# Antibody contacts with a DNA starvation/stationary phase protection protein

An arginine in a surface loop marks this site on the DNA starvation/stationary phase protection protein from Eubacteriales. The starting antibody Fv meets it with acidic side chains from VH, while VL reaches across the neighboring helices. All structures and binding effects here are computed, and none has been checked by experiment.

Target sequence: MNLINKLNIFLADQQIFYVKLHNLHWYLAGSSFFTLHAKFEELYNQTATVADDVAERILALGGKPIGSVKKALEVSGVRELDDTKIAGQEAVNVLLADVKAFNEASKEIRGLAGEAGDGVTEDQFNGYVGAYEKLIWMLEAYLEK

Starting Fv: VH: QVQLVQSGAELKKPGSSVKVSCKASGYTFTDDPMNWVKQAPGQGLEWIGRIDPKNGETHYNQDFKDKATLTVDKSTNTAYMELSSLRSEDTAVYYCARRGPGGRYDWGQGTLVTVSS VL: DIQMTQSPSTLSASVGDRVTITCKASENGDIVVSWYQQKPGKAPKLLIYGDEYLATGVPSRFSGSGSGTDFTLTISSLQPDDFATYYCGQDDDNSWTFGQGTKVEVK

Computed backbone of the complex, before any changes:
């Protein structure tokens, strides 16, 4: 499996997820508003950083990062949301599903990079696995009664 | 896993109509458009139209706008295509196809519709 | 509407051959192509999406490339399972358009 192609799918996912986090930030309603509104902003800022770091890693490997919205939509597995109000429990469930997918993709990319002797990509994605697993724990804690 | 299971083969007389079903499972039915595709014997693939299961909005190939009617039943996760005023050139295999994120299509097994006198 | 012209219409090949199928769009710009494999009596199966990305479970001997109006599907070393008909396709909000198909058959 081509490591650069997997990196580009992950990049496309981050680009679409960035927009999705803005949707969640804007359309959130309910008793968790202040907490989740701030958290979604924190996450989309982090997502912008992840996207840039992944794109630059692709460039450093001699690849061509996806840089257009149309191509990102045609490659990403992230589902966009409607422009409609969303309650905190549903918003967190939507977020949790995406973060779990990113964690699995990160583990796959980490493995492929290790097999290729690419320690830099391996380290980068090992860091993402750690961050996503921490976020998953926090999101699941929110969903508990 | 996404599965699209279509209704069985149909033998029809000219001038009649047929309604082909496509039952979806393995994803949230209202998330993705459902397409229908015609393949006449020995021929290529021809798009008929698509329906958004969320709101029932449809887009048709101009060649089929007076031939095909697309509907959905959200309670049974089933898409339907009705072909009216059947003629011999409507003899074909008809596929449903779900358009997943990023153009990741899944296809039904196909339904043979035979129109003969 | 964008038209997709696929060539060749038929291709004779032996196991181990490199096979190249081309697909040309009638209009420039914003074309993203998918490739499908179809065996007799079976539904089409997605091989390539987004011009060049392999669908799940598709062997690495398949590859896609291209941009603008010119797109290529390549099978690097043809296997017995690869004798089939291949279609390119592109879609947008208004339509879904297929090439005419390329039958890859035993030489």
């Amino acid at each position: 499996m081509n490591l650069i192609n997997k990196l580009n799918i992950f990049l496309a996912d981050q680009q679409i997820f960035y927009v999705k986090l803005h949707n969640l930030h804007w359309y959130l309603a309910g008793s968790s508003f202040f907490t989740l509104h701030a958290k979604f902003e924190e996450l989309y800022n982090q997502t912008a950083t992840v996207a840039d770091d992944v794109a630059e890693r692709i460039l450093a490997l001699g690849g061509k990062p996806i840089g257009s919205v149309k191509k990102a939509l045609e490659v990403s597995g992230v589902r966009e949301l409607d422009d409609t109000k969303i309650a905190g429990q549903e918003a967190v469930n939507v977020l949790l599903a995406d973060v779990k997918a990113f964690n699995e993709a990160s583990k796959e990319i980490r493995g492929l990079a290790g097999e290729a002797g690419d320690g830099v990509t391996e380290d980068q994605f090992n860091g993402y696995v750690g961050a996503y697993e921490k976020l998953i724990w926090m999101l699941e804690a929110y969903l508990e009664k | 896993q996404v599965q699209l299971v279509q209704s069985g083969a149909e033998l029809k007389k000219p001038g009649s109509s047929v309604k082909v079903s496509c039952k979806a499972s393995g994803y949230t039915f209202t998330d993705d458009p459902m397409n229908w595709v015609k393949q006449a014997p020995g021929q290529g693939l021809e798009w008929i139209g698509r329906i958004d299961p969320k709101n029932g909005e449809t887009h048709y190939n101009q060649d089929f706008k007076d031939k095909a009617t697309l509907t959905v039943d959200k309670s049974t996760n089933t898409a339907y295509m009705e072909l009216s005023s059947l003629r011999s050139e409507d003899t074909a295999v008809y596929y449903c196809a779900r358009r997943g994120p990023g153009g990741r299509y899944d296809w039904g097994q196909g339904t043979l519709v035979t129109v003969s006198s | 509407d964008i038209q997709m012209t696929q060539s060749p219409s038929t291709l004779s090949a032996s196991v181990g051959d490199r096979v190249t199928i081309t697909c040309k769009a009638s209009e420039n710009g914003d074309i993203v192509v998918s490739w499908y494999q179809q065996k007799p009596g079976k539904a089409p199966k997605l091989l390539i999406y987004g011009d060049e990305y392999l669908a799940t479970g598709v062997p690495s001997r398949f590859s896609g490339s291209g941009s603008g109006t010119d797109f290529t599907l390549t099978i690097s070393s043809l296997q017995p399972d690869d004798f089939a008909t291949y279609y390119c396709g592109q879609d947008d909000d208004n339509s879904w358009t297929f090439g005419q198909g390329t039958k890859v058959e035993v030489k």

Numbering is sequential along each chain. Binder residues carry a VH or VL prefix, and unprefixed residues belong to the target. Each trial edits the current lead, initially the starting Fv, and its edits carry forward only where stated.

## The R79 loop and the adjoining helices

Trial 1 makes VH D32→F, replacing an aspartate in CDR-H1 that forms a salt bridge with R79. Were the binder to take on this edit, the predicted result would be a loss of binding. The variant has no reliable modeled pose. Phenylalanine cannot balance the arginine's charge, which probably matters.

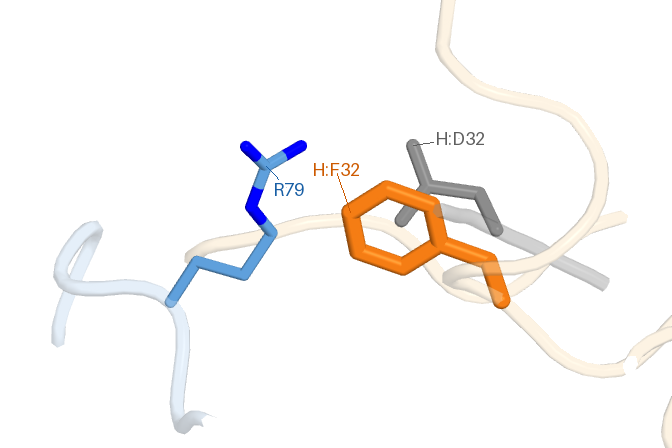
VH D32→F beside R79, with the old side chain gray, the new one orange and target residues blue. In every panel, a dashed line is a polar contact in that particular model; the description keeps to bonds found in a majority of the models.

Trial 2 combines VH P101→A, VL D30→G and VL Y53→R. The proline rests against G77 and R79, the aspartate lies along K70 and hydrogen-bonds to it through the backbone, and the tyrosine covers N5, N8, I9 and V75. Together the edits weaken predicted affinity, and the Fv's placement becomes uncertain. Each could cost packing, but their effects cannot be separated here.

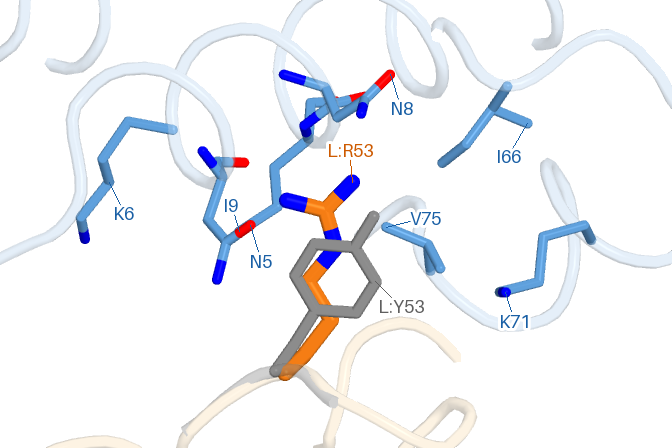
VL Y53→R, laid onto the earlier design's pose, near N5, N8, I9 and V75.

Trial 3 makes VL G50→W in CDR-L2, where glycine only grazes K71, E74 and V75. For this binder, modeled association is disfavored relative to the current lead. No dependable pose emerges. There may be too little room for an indole ring, or the loop may need glycine's backbone freedom.

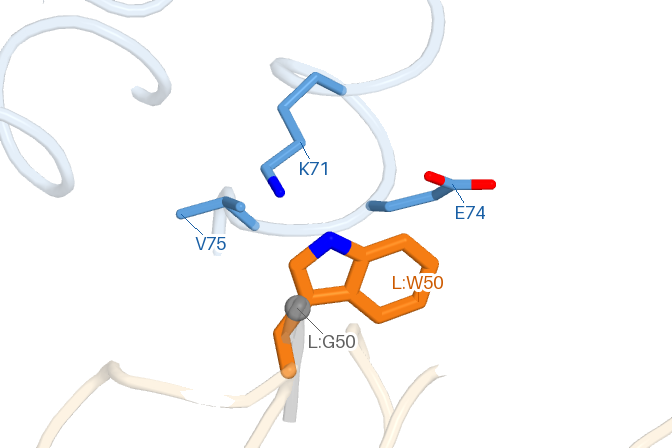
VL G50→W near K71, E74 and V75.

Trial 4 combines VH R98→Q, VH R104→L and VL Y53→L. VH R98 sits near the similarly charged R79, VH R104 hydrogen-bonds to the backbone of V75 and S76, and VL Y53 covers the patch around I9 and V75. The expected result is a loss of binding, with no trustworthy pose. Any relief of repulsion at R79 may be outweighed by lost hydrogen bonding or packing, though no single edit can be blamed.

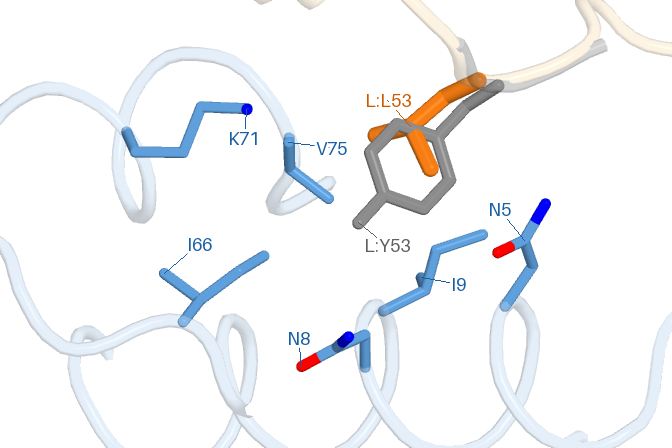
VL Y53→L, laid onto the earlier design's pose, near N5, N8, I9 and V75.

Trial 5 makes VL Y53→R alone, removing the ring that contacts N5, N8, I9 and V75. This weakens predicted affinity and leaves the binding geometry unresolved. A charged side chain probably suits the nonpolar I9 and V75 poorly, and this edit could by itself explain trial 2.

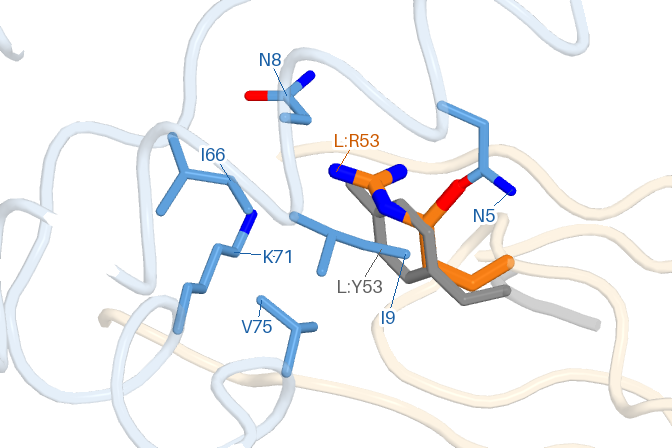
VL Y53→R near N5, N8, I9 and V75.

## CDR-H3 and CDR-L3 around E74 and G77

Trial 6 combines VH G103→Y, VH R104→N and VL D91→R. The glycine brushes E74, the arginine bonds to the backbone of V75 and S76, and the aspartate lies close to E74, acid against acid. Modeled association is strongly favored over the current lead, and all three edits carry forward.

VL R91 now forms a salt bridge with E74 and a backbone hydrogen bond with K70. VH Y103 only brushes E74, and VH N104 makes no lasting contact. Elsewhere, VH G102 gains a backbone-to-backbone hydrogen bond with S76, and VL Q90 bonds to K70. Turning repulsion at E74 into attraction is the most plausible cause, although the charge reversal is not tested alone.

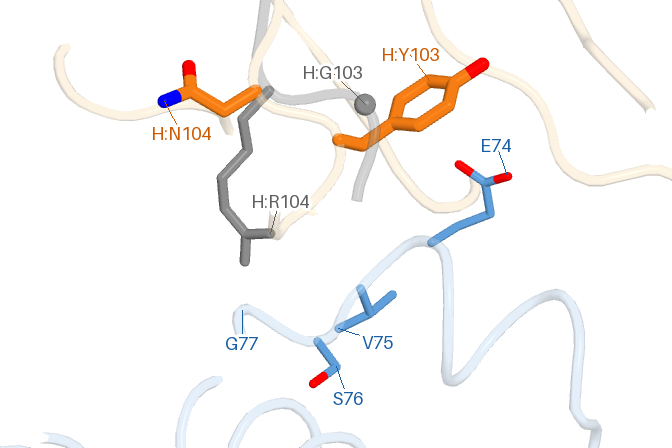
VH R104→N and VH G103→Y near E74, V75, S76 and G77.

Trial 7 makes VH P101→Y, replacing the proline that rests on G77 and R79. Were the binder to adopt it, predicted binding would be essentially unchanged. Tyrosine makes only glancing contact with either residue, so the proline's packing appears dispensable.

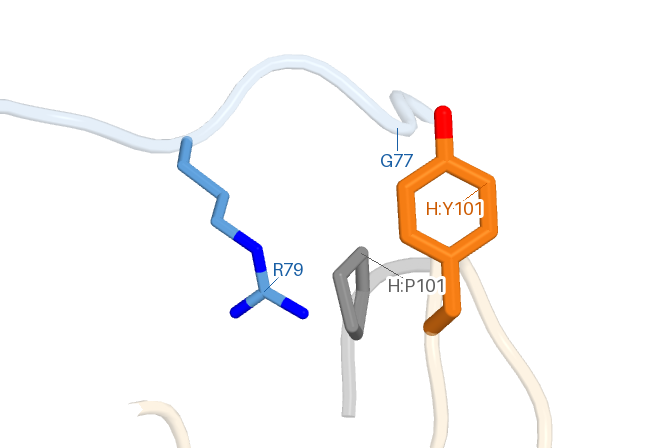
VH P101→Y beside G77 and R79, with the old binder laid onto the new pose.

## Acidic side chains facing K70, K71 and R79

Trial 8 makes VL D30→Y in CDR-L1, where aspartate packs against K70 and bonds to it through the backbone. The edit weakens predicted affinity. The hydrogen bond survives, but the packing goes. The bulky ring probably fits less well here, and it also removes a negative charge near the lysine.

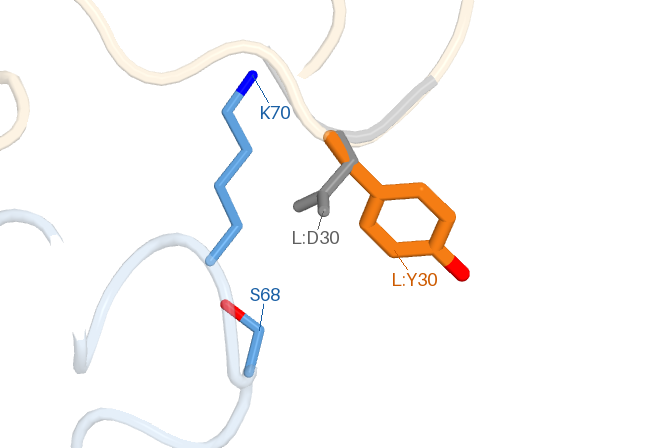
VL D30→Y near S68 and K70.

Trial 9 makes VL D51→E, lengthening the CDR-L2 acid that pairs with K71. Modeled association is disfavored relative to the current lead. The salt bridge persists, but the bond between VH G102 and S76 disappears. The extra methylene may shift how the Fv sits, so preserving charge alone seems insufficient.

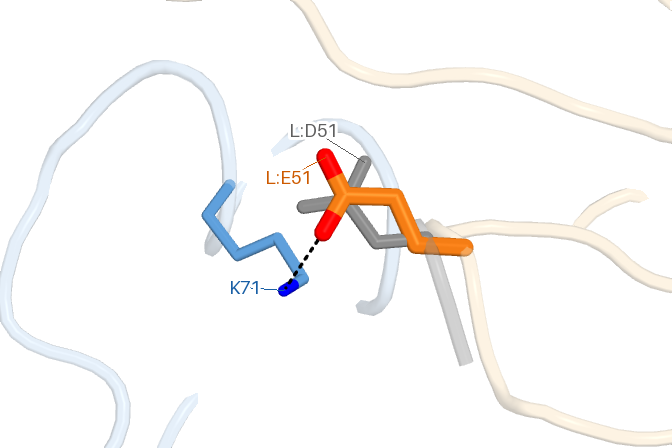
VL D51→E beside K71.

Trial 10 makes the same substitution in CDR-H1, VH D31→E, where aspartate both packs against R79 and forms a salt bridge with it. The expected result is no real change in binding. Glutamate keeps both interactions, perhaps because an arginine on a loop can adjust to a longer partner.

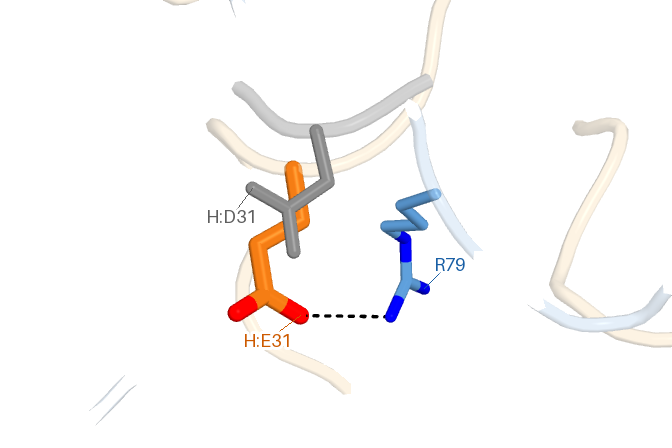
VH D31→E beside R79.

Trial 11 makes VL D51→W, again replacing the partner of K71. This sharply weakens predicted affinity, and no convincing pose remains. Tryptophan removes the charge and adds considerable bulk, both likely liabilities where even glutamate is unfavorable.

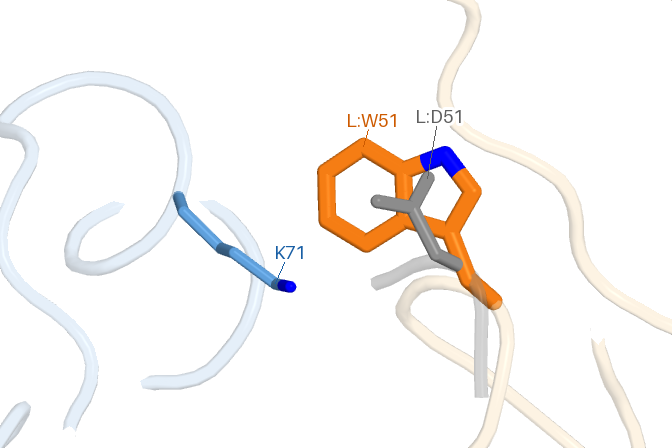
VL D51→W beside K71.

## CDR-L2 and the surrounding loops

Trial 12 makes VL Y53→I. In the current lead, the tyrosine contacts N5, N8, I66 and V75 and hydrogen-bonds to N8. For the binder carrying isoleucine, modeled association is favored over the current lead, and the edit is kept.

VL I53 packs against N5, I9 and V75, and VL D51 adds packing to its salt bridge with K71. A compact, branched hydrocarbon seems to fit this patch well enough to outweigh the lost hydrogen bond. The similar leucine in trial 4 came with other edits and on an earlier lead, so its own merit remains unknown.

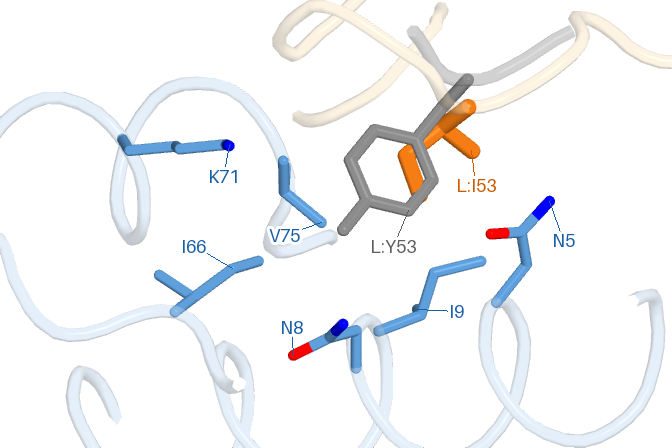
VL Y53→I near N5, N8, I9, I66 and V75.

Trial 13 combines VH R98→T, VL D30→T and VL D51→N. The original residues respectively sit near the positive charge of R79, contact K70, and pair with K71. Were the binder to take on all three, the predicted result would be a large loss of binding.

VL T30 preserves the K70 contacts, VH T98 has no steady contact, and VL N51 merely grazes K71. VH R99 trades its E74 salt bridge for hydrogen bonds to the backbone of L73, E74 and S76, while VL I53 loses its packing on N5. The broken salt bridges are likely contributors, but the combination prevents assigning the loss to one edit.

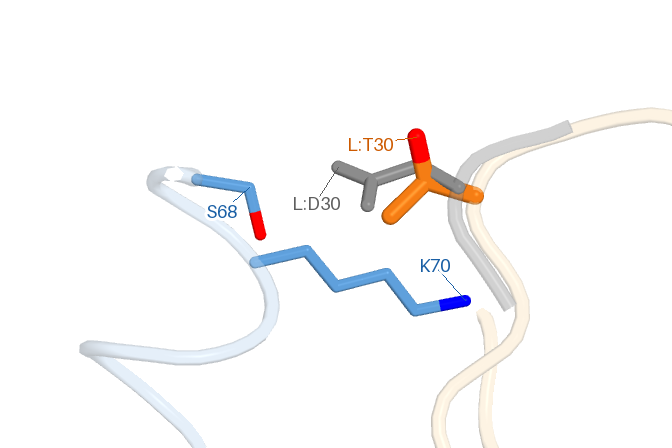
VL D30→T near S68 and K70.

Trial 14 makes VH Y103→G, restoring the original glycine where tyrosine now has no lasting target contact. The edit improves predicted affinity and carries forward. Glycine makes no steady contact either, and a salt bridge between VL E52 and K71 is lost, so the contacts do not explain the gain. CDR-H3 may simply prefer a flexible backbone here. The result suggests that the gain in trial 6 comes from one or both of the other edits.

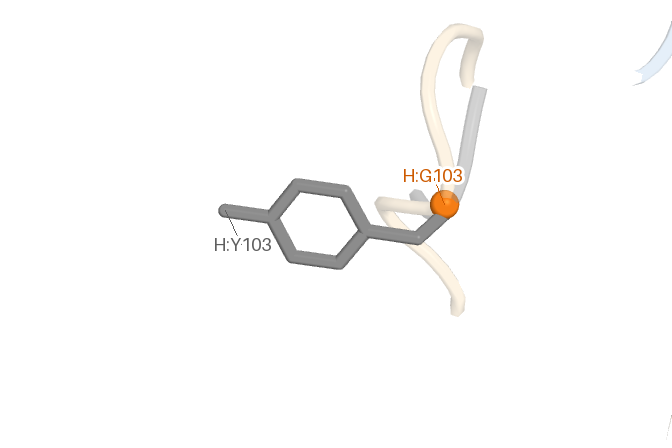
VH Y103→G, with no target residue close enough to be drawn.

Trial 15 makes VL E52→Q, neutralizing a glutamate that only skims N5 and K71. Modeled association is on par with the current lead, which is retained. Glutamine lightly touches N5, N8 and K71, suggesting that this peripheral position needs no charge.

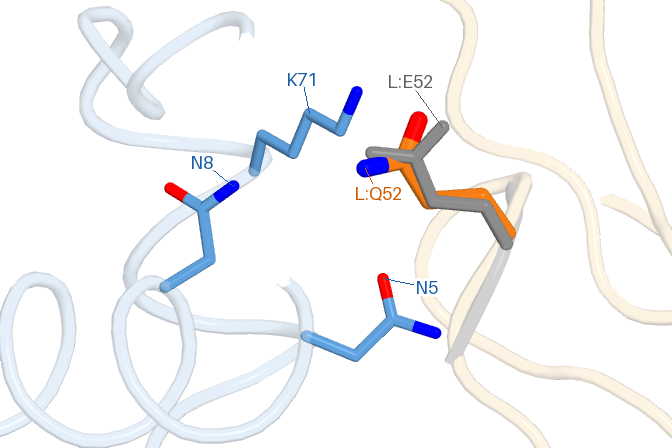
VL E52→Q near N5, N8 and K71.

## The resulting design

The best design comes from trial 14 and differs from the start by VH R104→N, VL Y53→I and VL D91→R. Its interface is modeled with confidence, and its predicted binding is far better than that of the starting Fv.

Final Fv: VH: QVQLVQSGAELKKPGSSVKVSCKASGYTFTDDPMNWVKQAPGQGLEWIGRIDPKNGETHYNQDFKDKATLTVDKSTNTAYMELSSLRSEDTAVYYCARRGPGGNYDWGQGTLVTVSS VL: DIQMTQSPSTLSASVGDRVTITCKASENGDIVVSWYQQKPGKAPKLLIYGDEILATGVPSRFSGSGSGTDFTLTISSLQPDDFATYYCGQRDDNSWTFGQGTKVEVK

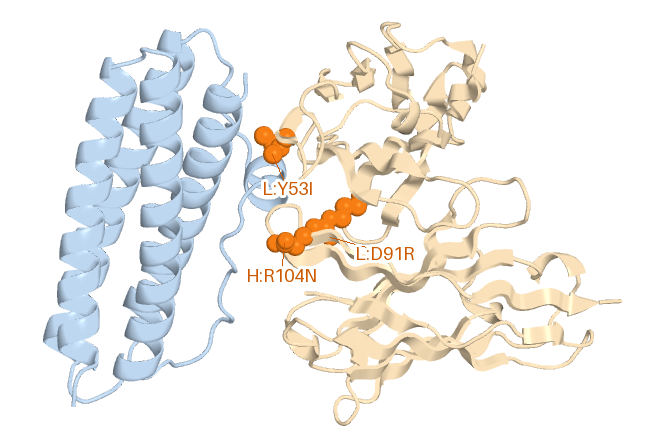
The whole final complex, with the target pale blue, the binder pale orange and side chains that differ from the start as orange spheres.

## What this target wants

The predictions favor matching the site's charges one by one. R79 takes acids at VH 31, where either length serves, and VH 32. K71 prefers aspartate specifically at VL 51. K70 is held by VL D30 and VL R91, with a salt bridge from VL D92. The acidic E74 pairs with VH R99 and VL R91 and hydrogen-bonds to VH Y105, while D82 pairs with VH K54.

The patch of N5, I9 and V75 favors a compact hydrophobic residue, with isoleucine the best tried at VL 53 and VL Y49 also covering V75. In CDR-H3, VH G102 bonds to the S76 backbone, and glycine is preferred to tyrosine at VH 103. VH 101 and VL 52 tolerate the substitutions tried.

The models argue against aromatic replacements at VH 32 and VL 30, 50 and 51, against arginine at VL 53, and probably against an acid facing E74. Relieving the apparent repulsion between VH R98 and R79 remains an open question, since that edit is only tried alongside others.